# Binding the Outer Face of a Membrane Barrel: A Workshop on Outer Membrane Protein X

The target is outer membrane protein X, a small beta-barrel protein from the outer membrane of Gram-negative bacteria. The binder is a 94-residue helical minibinder. Every structure and every outcome here is computed; no measured affinity stands behind any of them.

Target sequence: MKYKSVVLSILFASHVNAADLYLIAGGFSKHYDPAGQNEIHPSIGVQYDNFSVIYVQKNSIEKQSIQVSWSDDFYQSEWVNVGYRLGLATGYDTGTKFDDNKRTYHGVDWGHGIAPVAAIELTIPTPVPKLSIMVDGMWNAVVFGVKYQFN

Starting binder, the first parent: QSRSRSRSRSRSRSANLTPEEKKERKEAAGIMIELAIKFGPALEKHGDIDEDSSEEEKEAFIKDLIDVFKSVDFKGKKAKEFNAIVVQILEGLL

Folding the sequences together gives this model.
Amino acid sequence: MKYKSVVLSILFASHVNAADLYLIAGGFSKHYDPAGQNEIHPSIGVQYDNFSVIYVQKNSIEKQSIQVSWSDDFYQSEWVNVGYRLGLATGYDTGTKFDDNKRTYHGVDWGHGIAPVAAIELTIPTPVPKLSIMVDGMWNAVVFGVKYQFN
Amino acid sequence: QSRSRSRSRSRSRSANLTPEEKKERKEAAGIMIELAIKFGPALEKHGDIDEDSSEEEKEAFIKDLIDVFKSVDFKGKKAKEFNAIVVQILEGLL
Repeated sequence: MKYKSVVLSILFASHVNAADLYLIAGGFSKHYDPAGQNEIHPSIGVQYDNFSVIYVQKNSIEKQSIQVSWSDDFYQSEWVNVGYRLGLATGYDTGTKFDDNKRTYHGVDWGHGIAPVAAIELTIPTPVPKLSIMVDGMWNAVVFGVKYQFN
Repeated sequence: QSRSRSRSRSRSRSANLTPEEKKERKEAAGIMIELAIKFGPALEKHGDIDEDSSEEEKEAFIKDLIDVFKSVDFKGKKAKEFNAIVVQILEGLL
């Protein structure tokens, strides 16, 4: 029931605004040097023009996270768009225990559990119209999701 | 004395941003920082929300997220539109 209300809100917004509107959903990751990180990230978000907000139920250290980001493509073709995504994510507090308390988070924390997000992002069209695969190459992992363009 | 002429003959593509584009990116960075700082307490207050959470817990979480978005000064036309769209979507979940 609530999903139908959200879809109607998105469709209405896509008809009254000029900029591109996307649903973002994900996802999963593969860390280049695995160390007990969670790789399954149920997530949902919205991108309007260059702005995104994405709710991640379970991040790499098993915490809820909200990412806000700016993205833009610098290469566009029929088979792939290539761009960048720069932003900030919550849920990265130094000292967080994860992997059944076997690991402690000592990675980047800019204060208040906020970590930078920086990726080269591939947007790959699928046979389904308006639906694309997102592949974000980050310094420590590759992250996979999908993007649906409403307008 | 001499009038400064800061115009460069360089055609470097790394210097293609207009003053308006630079301002927009700075404003976007400020918005993202403020949102990230405000989201932390909201997430901590509610803990992990999942399908087992009560409708009251889910609604309280969504309302706090709406309050975060409404509390941030979104500067610029596109940023204000983004804020309005996200708030509208969140209100649709209530």

The target's site joins a helix near its start (Lys2 to Ala13) to neighboring strands. Its middle is greasy and aromatic: Val46, Tyr48, Phe51, Val53, Ile66, Val68, Trp70, Leu88 and Ile114. Its rim is more polar, with Lys2, Asp49, Asn50 and Gln64. The binder covers this surface mainly with helices 2, 3 and 4. In each round, mutations are made to the parent, the best design so far. Try to guess each outcome before reading on.

## The rim: Gln64, Asp49 and Lys2

Round 1. What follows from serine in place of Ile49 and glutamine in place of Phe69? Ile49, in a binder loop, hydrogen-bonds through its backbone to the target's Gln64. Phe69, on helix 3, rests against the target's Val53.

Prediction: the double mutant is far less likely to bind, by the model, and the parent stays. No reliable placement of the binder emerges, so there are no new contacts to read. A likely reason is that both mutations swap a greasy side chain for a polar one, though the pair cannot be separated.

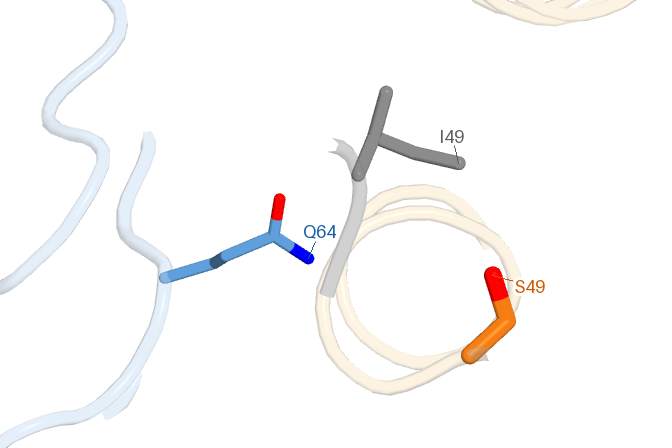
Serine in place of Ile49, laid onto the earlier pose, with the old side chain gray, the new one orange and the target's Gln64 blue. These views use one predicted model apiece and draw its polar contacts as dashes; some don't hold up in repeat predictions, and the text doesn't count them.

Round 2. What do glutamine in place of Glu24 and histidine in place of Lys78 do? Glu24, on helix 2, lies against the target's Trp70 and close to Asp49, a like charge. Lys78, on helix 4, touches the target's Ala19.

Prediction: by the model, this version is far less likely to bind, so the parent is kept. The binder's position becomes uncertain. Removing Glu24's charge near Asp49 might have been expected to help, and the contacts don't explain why the pair fails.

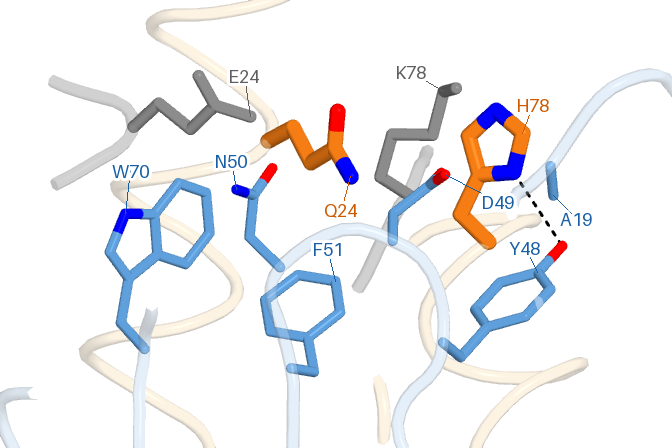
Histidine in place of Lys78 and glutamine in place of Glu24, near the target's Ala19, Asp49 and Trp70.

Round 3. Can the end near Lys2 take aspartate in place of Glu59 and valine in place of Leu93? Glu59, on helix 3, only grazes the target's Lys2. Leu93, on helix 4, bonds to Lys2 through its backbone and covers the target's Val6 with its side chain.

Prediction: far less likely to bind, by the model; the parent is unchanged. The model loses its hold on the pose. Both new side chains are shorter versions of the old ones, so lost reach is a plausible cause, but neither mutation is tested alone.

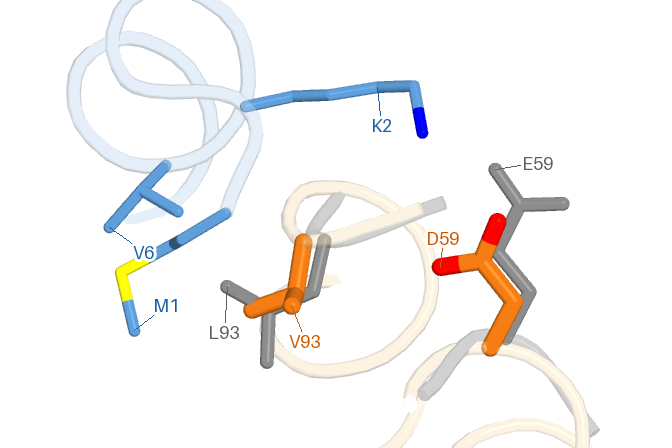
Valine in place of Leu93 and aspartate in place of Glu59, with the target's Met1, Lys2 and Val6.

## The Asp49 corner and Trp70

Round 4. What changes with aspartate in place of Glu20 and arginine in place of Lys78? Glu20, on helix 2, has no steady contact with the target. Lys78 touches the target's Ala19.

Prediction: the new design is more likely to bind, by the model, and becomes the parent, carrying both mutations. Arg78 now forms a salt bridge with the target's Asp49 and a hydrogen bond to Asn50, while the binder's Phe39 lets go of Val53. The opposite charges at Asp49 probably help. Asp20 still touches nothing, which points toward Arg78 without proving it.

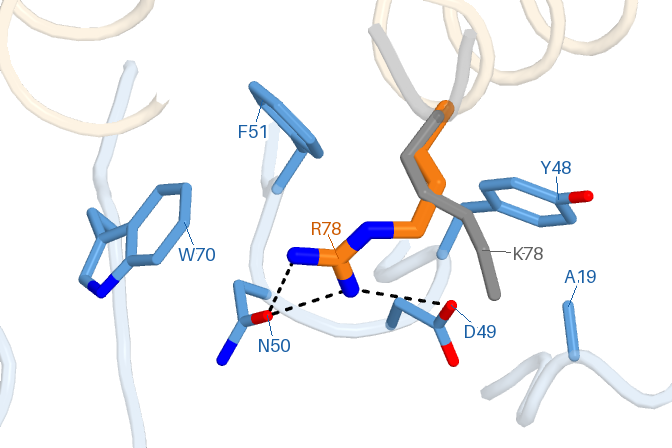
Arginine in place of Lys78, near the target's Ala19, Asp49 and Asn50.

Round 5. How does the corner respond to proline in place of Glu24 and phenylalanine in place of Arg78? Glu24 sits against the target's Trp70, and Arg78 holds Asp49 and Asn50.

Prediction: this pair is far less likely to bind, by the model, and the parent stands. The complex has no dependable arrangement. Proline tends to disrupt a helix, and phenylalanine cannot pair with Asp49's charge; either could be responsible.

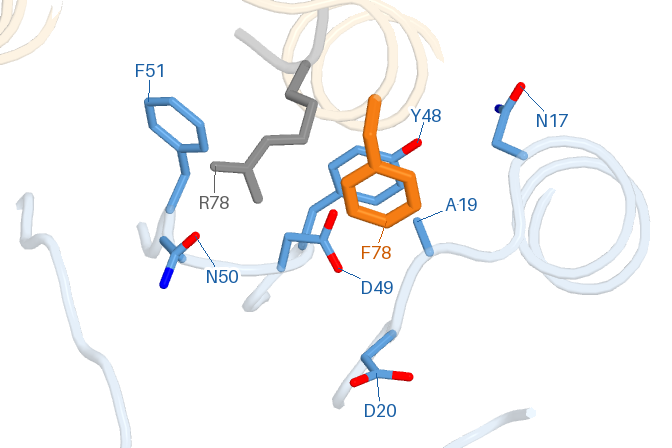
Phenylalanine in place of Arg78, laid onto the earlier pose, near the target's Ala19, Asp49 and Asn50.

Round 6. What if histidine stands in place of Met32 and lysine in place of Arg78? Met32, on helix 2, covers the target's Val68, Ser69 and Trp70. Arg78 makes its salt bridge with Asp49.

Prediction: by the model, binding is far less likely, and neither mutation is adopted. The pose cannot be trusted. Lysine at 78 was already present in the starting design, so suspicion falls more on the polar histidine facing a greasy patch, though the round does not isolate it.

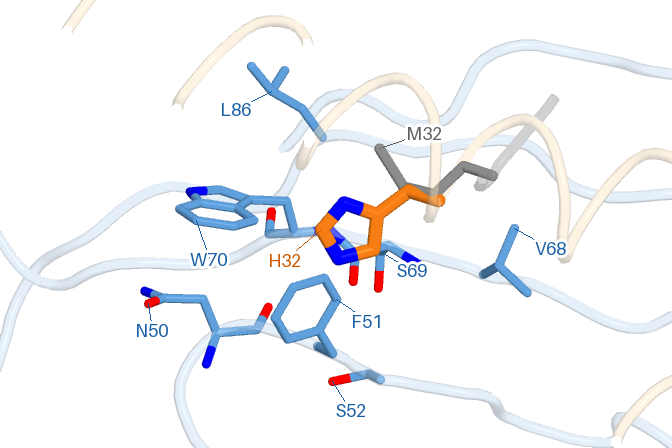
Histidine in place of Met32, laid onto the earlier pose, near the target's Val68, Ser69 and Trp70.

Round 7. What happens with glutamate in place of Asp20 and alanine in place of Glu24? Asp20 has no steady contact with the target, while Glu24 lies against the target's Trp70.

Prediction: the variant is far less likely to bind, by the model, leaving the parent in place. Its docking is left unresolved. Glutamate at 20 merely restores the starting residue, so the loss of Glu24's longer side chain beside Trp70 is the likelier cause, still as an inference.

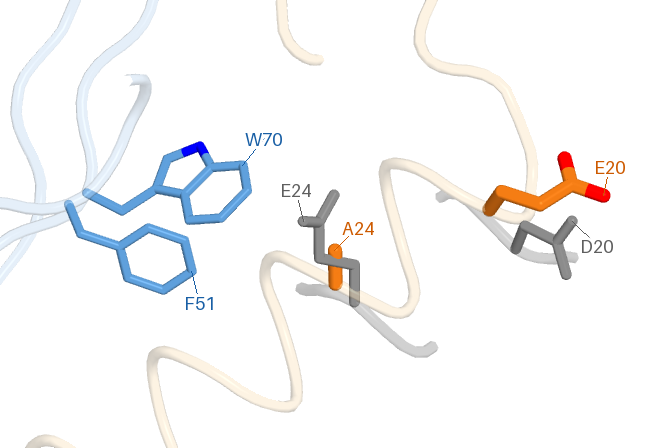
Alanine in place of Glu24 and glutamate in place of Asp20, laid onto the earlier pose, with the target's Phe51 and Trp70.

## Across the greasy middle: Leu88, Tyr48 and Val68

Round 8. Is there room for arginine in place of Ala36, alongside alanine in place of Arg3? Ala36, on helix 2, nestles against the target's Leu88 and Ile114. Arg3, in the binder's leading loop, has no steady contact.

Prediction: far less likely to bind, by the model, so the parent remains. The binder shifts: Arg36 now lies against the target's Trp110, Ile33 leaves Leu88, and Leu43 trades Gln64 for Thr90. A large, charged side chain probably does not fit where small Ala36 sat.

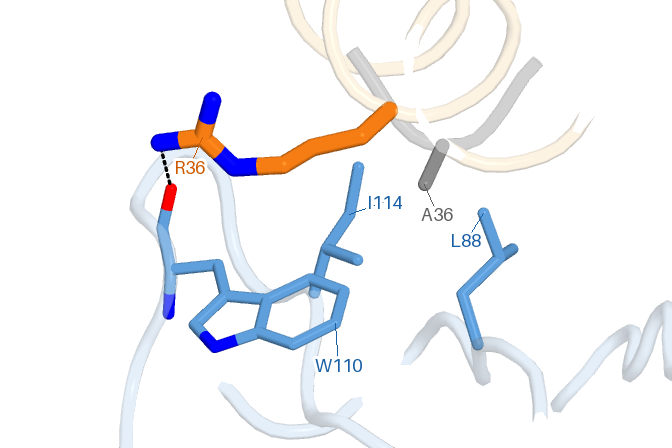
Arginine in place of Ala36, with the old binder laid onto the new pose, near the target's Leu88, Trp110 and Ile114.

Round 9. What do threonine in place of Glu81 and valine in place of Phe82 do on helix 4? Glu81 hydrogen-bonds to the target's Tyr48. Phe82 spreads over Tyr48, Phe51, Ser52 and Val53.

Prediction: the model makes this pair far less likely to bind, and the parent is retained. No firm interface can be read. Valine is much smaller than phenylalanine and has no aromatic ring, so lost coverage is a reasonable guess, with the threonine's share unknown.

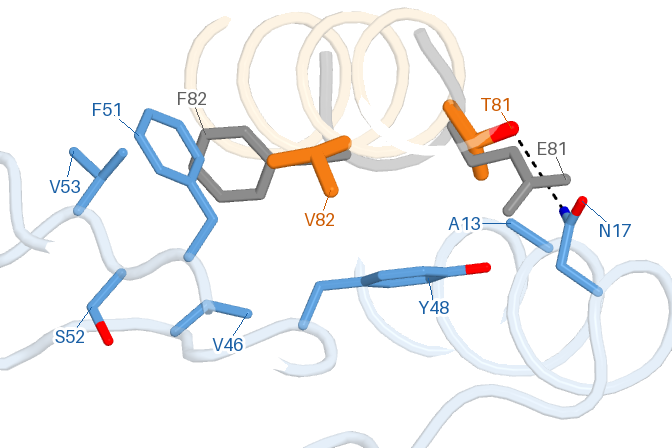
Valine in place of Phe82 and threonine in place of Glu81, near the target's Tyr48, Phe51 and Val53.

Round 10. What follows from glutamate in place of Ala28 and methionine in place of Ile33? Both sit on helix 2: Ala28 against the target's Phe51 and Trp70, Ile33 against Leu88.

Prediction: far less likely to bind, by the model; the parent does not change. Both new residues keep their predecessors' contacts, yet the pose shifts. The binder's Arg11 pairs with the target's Asp73 but comes near Lys147, a like charge, while Glu24 leaves Trp70 and Ala36 leaves Ile114. Placing a charge against two aromatic residues may be the trouble.

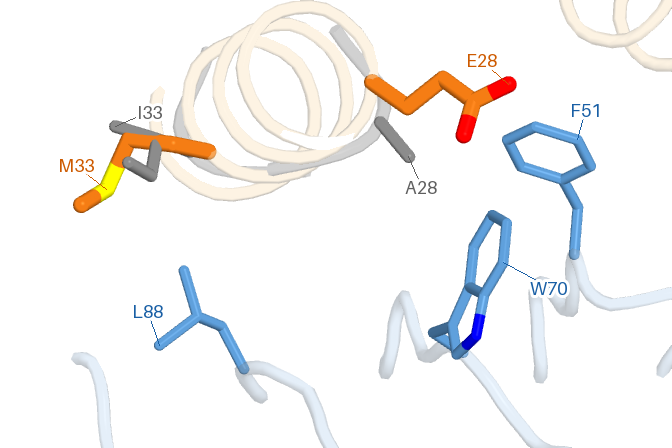
Glutamate in place of Ala28 and methionine in place of Ile33, with the target's Phe51, Trp70 and Leu88.

Round 11. How does helix 2 fare with leucine in place of Met32 and glutamine in place of Gly40? Met32 covers the target's Val68, Ser69 and Trp70, and Gly40 comes only lightly near Thr90.

Prediction: this design is more likely to bind, by the model. It becomes the parent, with both mutations carried forward. Leu32 keeps Val68 and Ser69 but gives up Trp70. Gln40 touches Thr90, and its side chain hydrogen-bonds to the backbone of Gly91. Arg78 regains Ala19 and loses its hydrogen bond to Asn50. Gln40's added contacts are a likely source of the gain, but the two mutations are not separated.

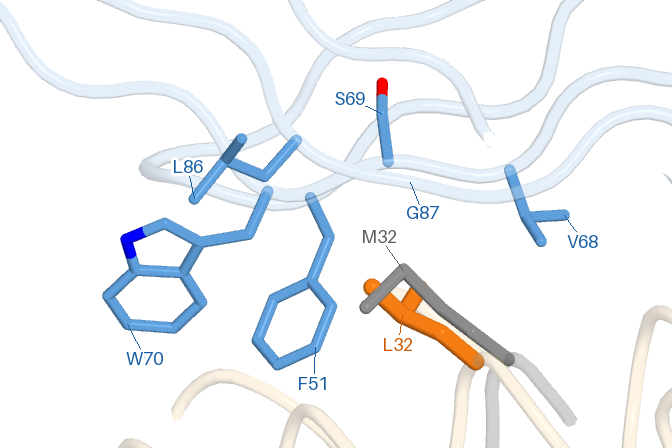
Leucine in place of Met32, near the target's Val68, Ser69 and Trp70.

## Phe51, the Gln64 loop and the helix 2 core

Round 12. What becomes of helix 4 with isoleucine in place of Ala79 and lysine in place of Glu81? Ala79 rests on the target's Phe51; Glu81 hydrogen-bonds to Tyr48.

Prediction: by the model, the result is far less likely to bind, and the parent persists. The binder has no settled position. Isoleucine is bulkier and lysine reverses a charge, so either change could upset this close contact.

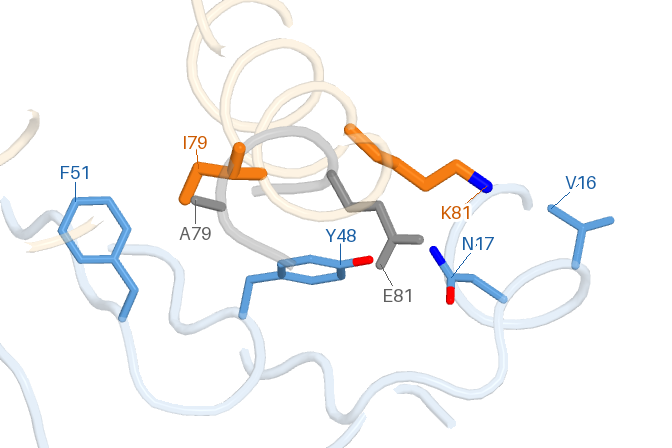
Lysine in place of Glu81 and isoleucine in place of Ala79, near the target's Tyr48 and Phe51.

Round 13. Do asparagine in place of Arg13 and glutamate in place of Asp48 matter? Arg13 has no steady contact with the target, and Asp48 comes only slightly near Gln64.

Prediction: about as likely to bind as before, by the model, so the parent is kept. Asn13 still touches nothing, and Glu48 is only loosely near the target's Glu62, Lys63 and Gln64. With so little contact before or after, a small effect makes sense.

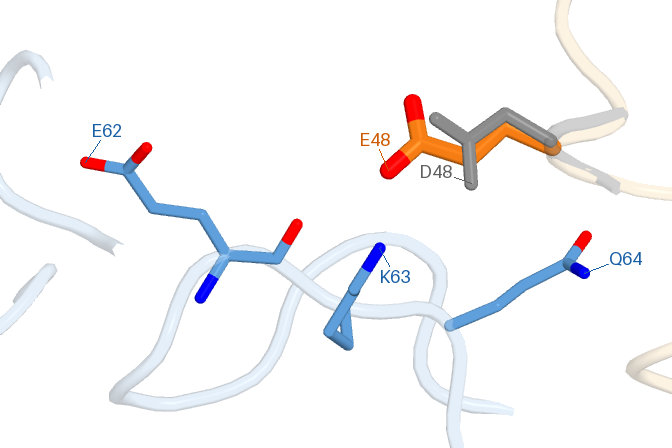
Glutamate in place of Asp48, near the target's Glu62, Lys63 and Gln64.

Round 14. Can tyrosine in place of Phe39 work together with alanine in place of Glu81? Phe39, on helix 2, covers the target's Ile66 and Val68. Glu81 hydrogen-bonds to Tyr48.

Prediction: far less likely to bind, by the model, and the parent holds. The predicted complex loses its definition. Alanine cannot make Glu81's side-chain hydrogen bond, while tyrosine brings a polar hydroxyl to a greasy area; the round cannot apportion the loss.

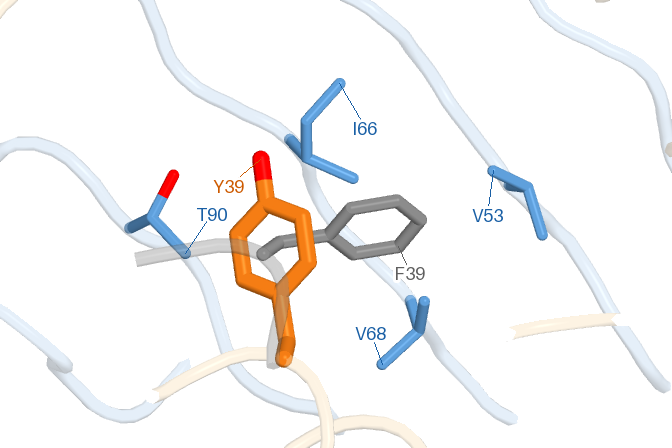
Tyrosine in place of Phe39, near the target's Val53, Ile66, Val68 and Thr90.

Round 15. What is the effect of serine in place of Leu32 and threonine in place of Gln88? Leu32 covers the target's Val68 and Ser69, and Gln88, on helix 4, touches Ser9 on the target's helix.

Prediction: the model finds this version far less likely to bind, and the parent is untouched. Where the binder would sit is unclear. Serine is small and polar where leucine was greasy, a plausible cause, though threonine's part is unknown.

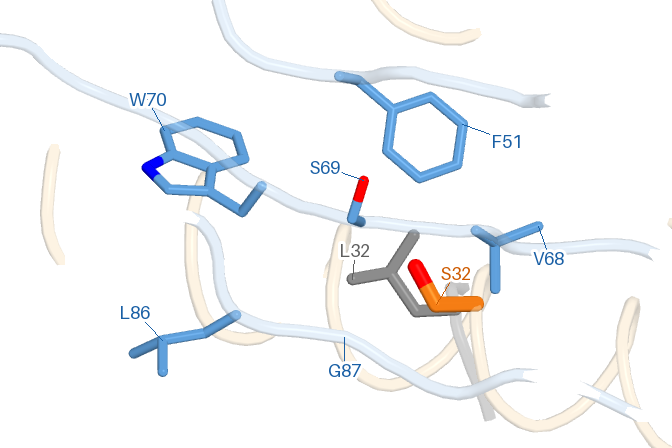
Serine in place of Leu32, near the target's Val68, Ser69 and Trp70.

Round 16. What if isoleucine takes the place of Arg13, again with glutamate in place of Asp48? As before, Arg13 has no steady contact and Asp48 is only slightly near the target's Gln64.

Prediction: no real change in how likely it is to bind, by the model, and the parent carries on. Ile13 touches nothing, Glu48 now rests against Gln64, and the binder's Arg25 reaches Trp70. These additions appear to count for little.

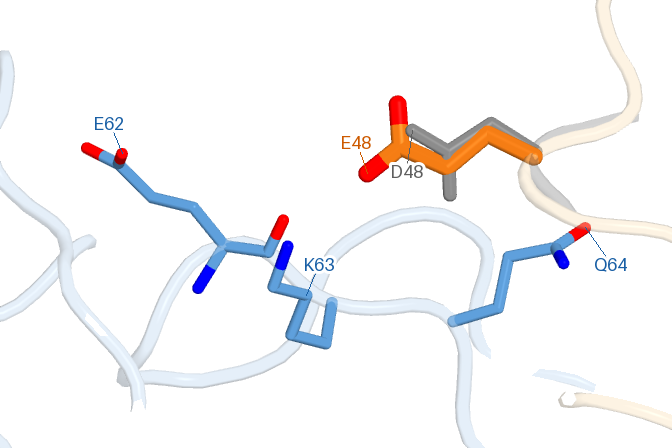
Glutamate in place of Asp48, with the target's Glu62, Lys63 and Gln64.

Round 17. How do aspartate in place of Ala28 and serine in place of Ala79 behave around Phe51? Ala28 touches the target's Phe51 and Trp70, and Ala79 touches Phe51.

Prediction: less likely to bind, by the model, so neither mutation is kept. Asp28 loses steady contact with the target, while Ser79 stays on Phe51. Arg25 gains Trp70 as Glu24 leaves it; Leu32 trades Ser69 for Phe51, and Ala36 leaves Ile114. A charged side chain probably suits this aromatic patch poorly.

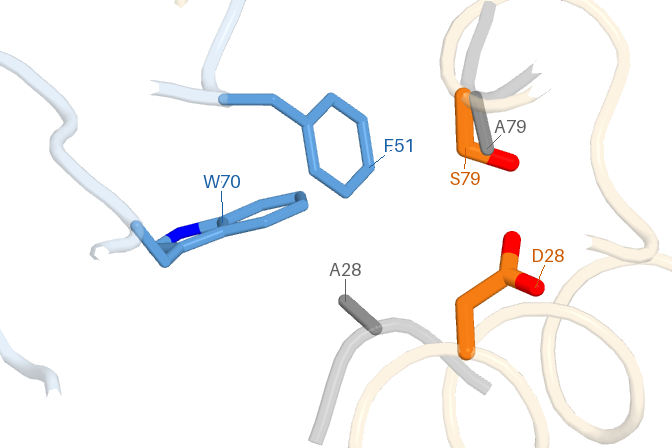
Aspartate in place of Ala28 and serine in place of Ala79, with the target's Phe51 and Trp70.

Round 18. What do phenylalanine in place of Ala36 and tyrosine in place of Glu55 bring? Ala36 lies against the target's Leu88 and Ile114, and Glu55, on helix 3, forms a salt bridge with Lys2.

Prediction: far less likely to bind, by the model; the parent stays. The binder cannot be placed with confidence. Phenylalanine may be too large for Ala36's spot, and tyrosine lacks the negative charge that pairs with Lys2.

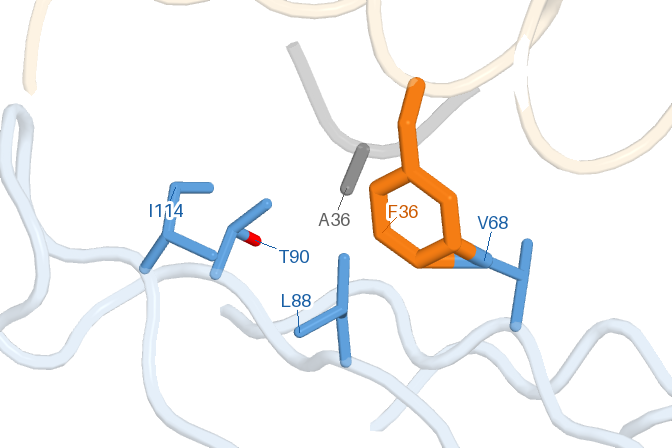
Phenylalanine in place of Ala36, near the target's Val68, Leu88, Thr90 and Ile114.

The best design overall is the one from round 11. It carries aspartate at 20, leucine at 32, glutamine at 40 and arginine at 78, and is far more likely to bind than the starting design, by the model.

Final binder: QSRSRSRSRSRSRSANLTPDEKKERKEAAGILIELAIKFQPALEKHGDIDEDSSEEEKEAFIKDLIDVFKSVDFKGKRAKEFNAIVVQILEGLL

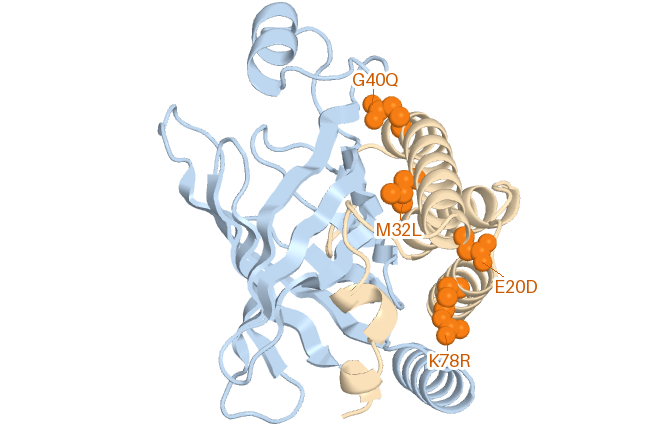
The whole final complex, target pale blue and binder pale orange, with the side chains that differ from the start as orange spheres.

## What this target wants from a binder

The predictions favor a greasy helix 2 over the target's middle. Position 32 accepts methionine or leucine, while histidine and serine both appear in failed pairs. Phe39 and Ile33 are best left alone on present evidence. Ala36 seems to need to stay small: arginine and phenylalanine each accompany a large loss. At Ala28, avoid acidic residues beside Phe51 and Trp70.

On helix 4, the predictions favor keeping Phe82 broad and aromatic, Ala79 small, and Glu81 able to hydrogen-bond to Tyr48; threonine, lysine and alanine at 81 all coincide with large losses.

At the rim, charge and reach matter. Arginine at 78 suits the target's Asp49, glutamine at 40 suits Thr90 and Gly91, and Glu55 suits Lys2. Glu24 is worth keeping beside Trp70, since glutamine, proline and alanine there all come with large losses.

Positions 13 and 48 look tolerant and offer little gain. Most mutations came in pairs, so these lessons are leads to test singly, not settled rules.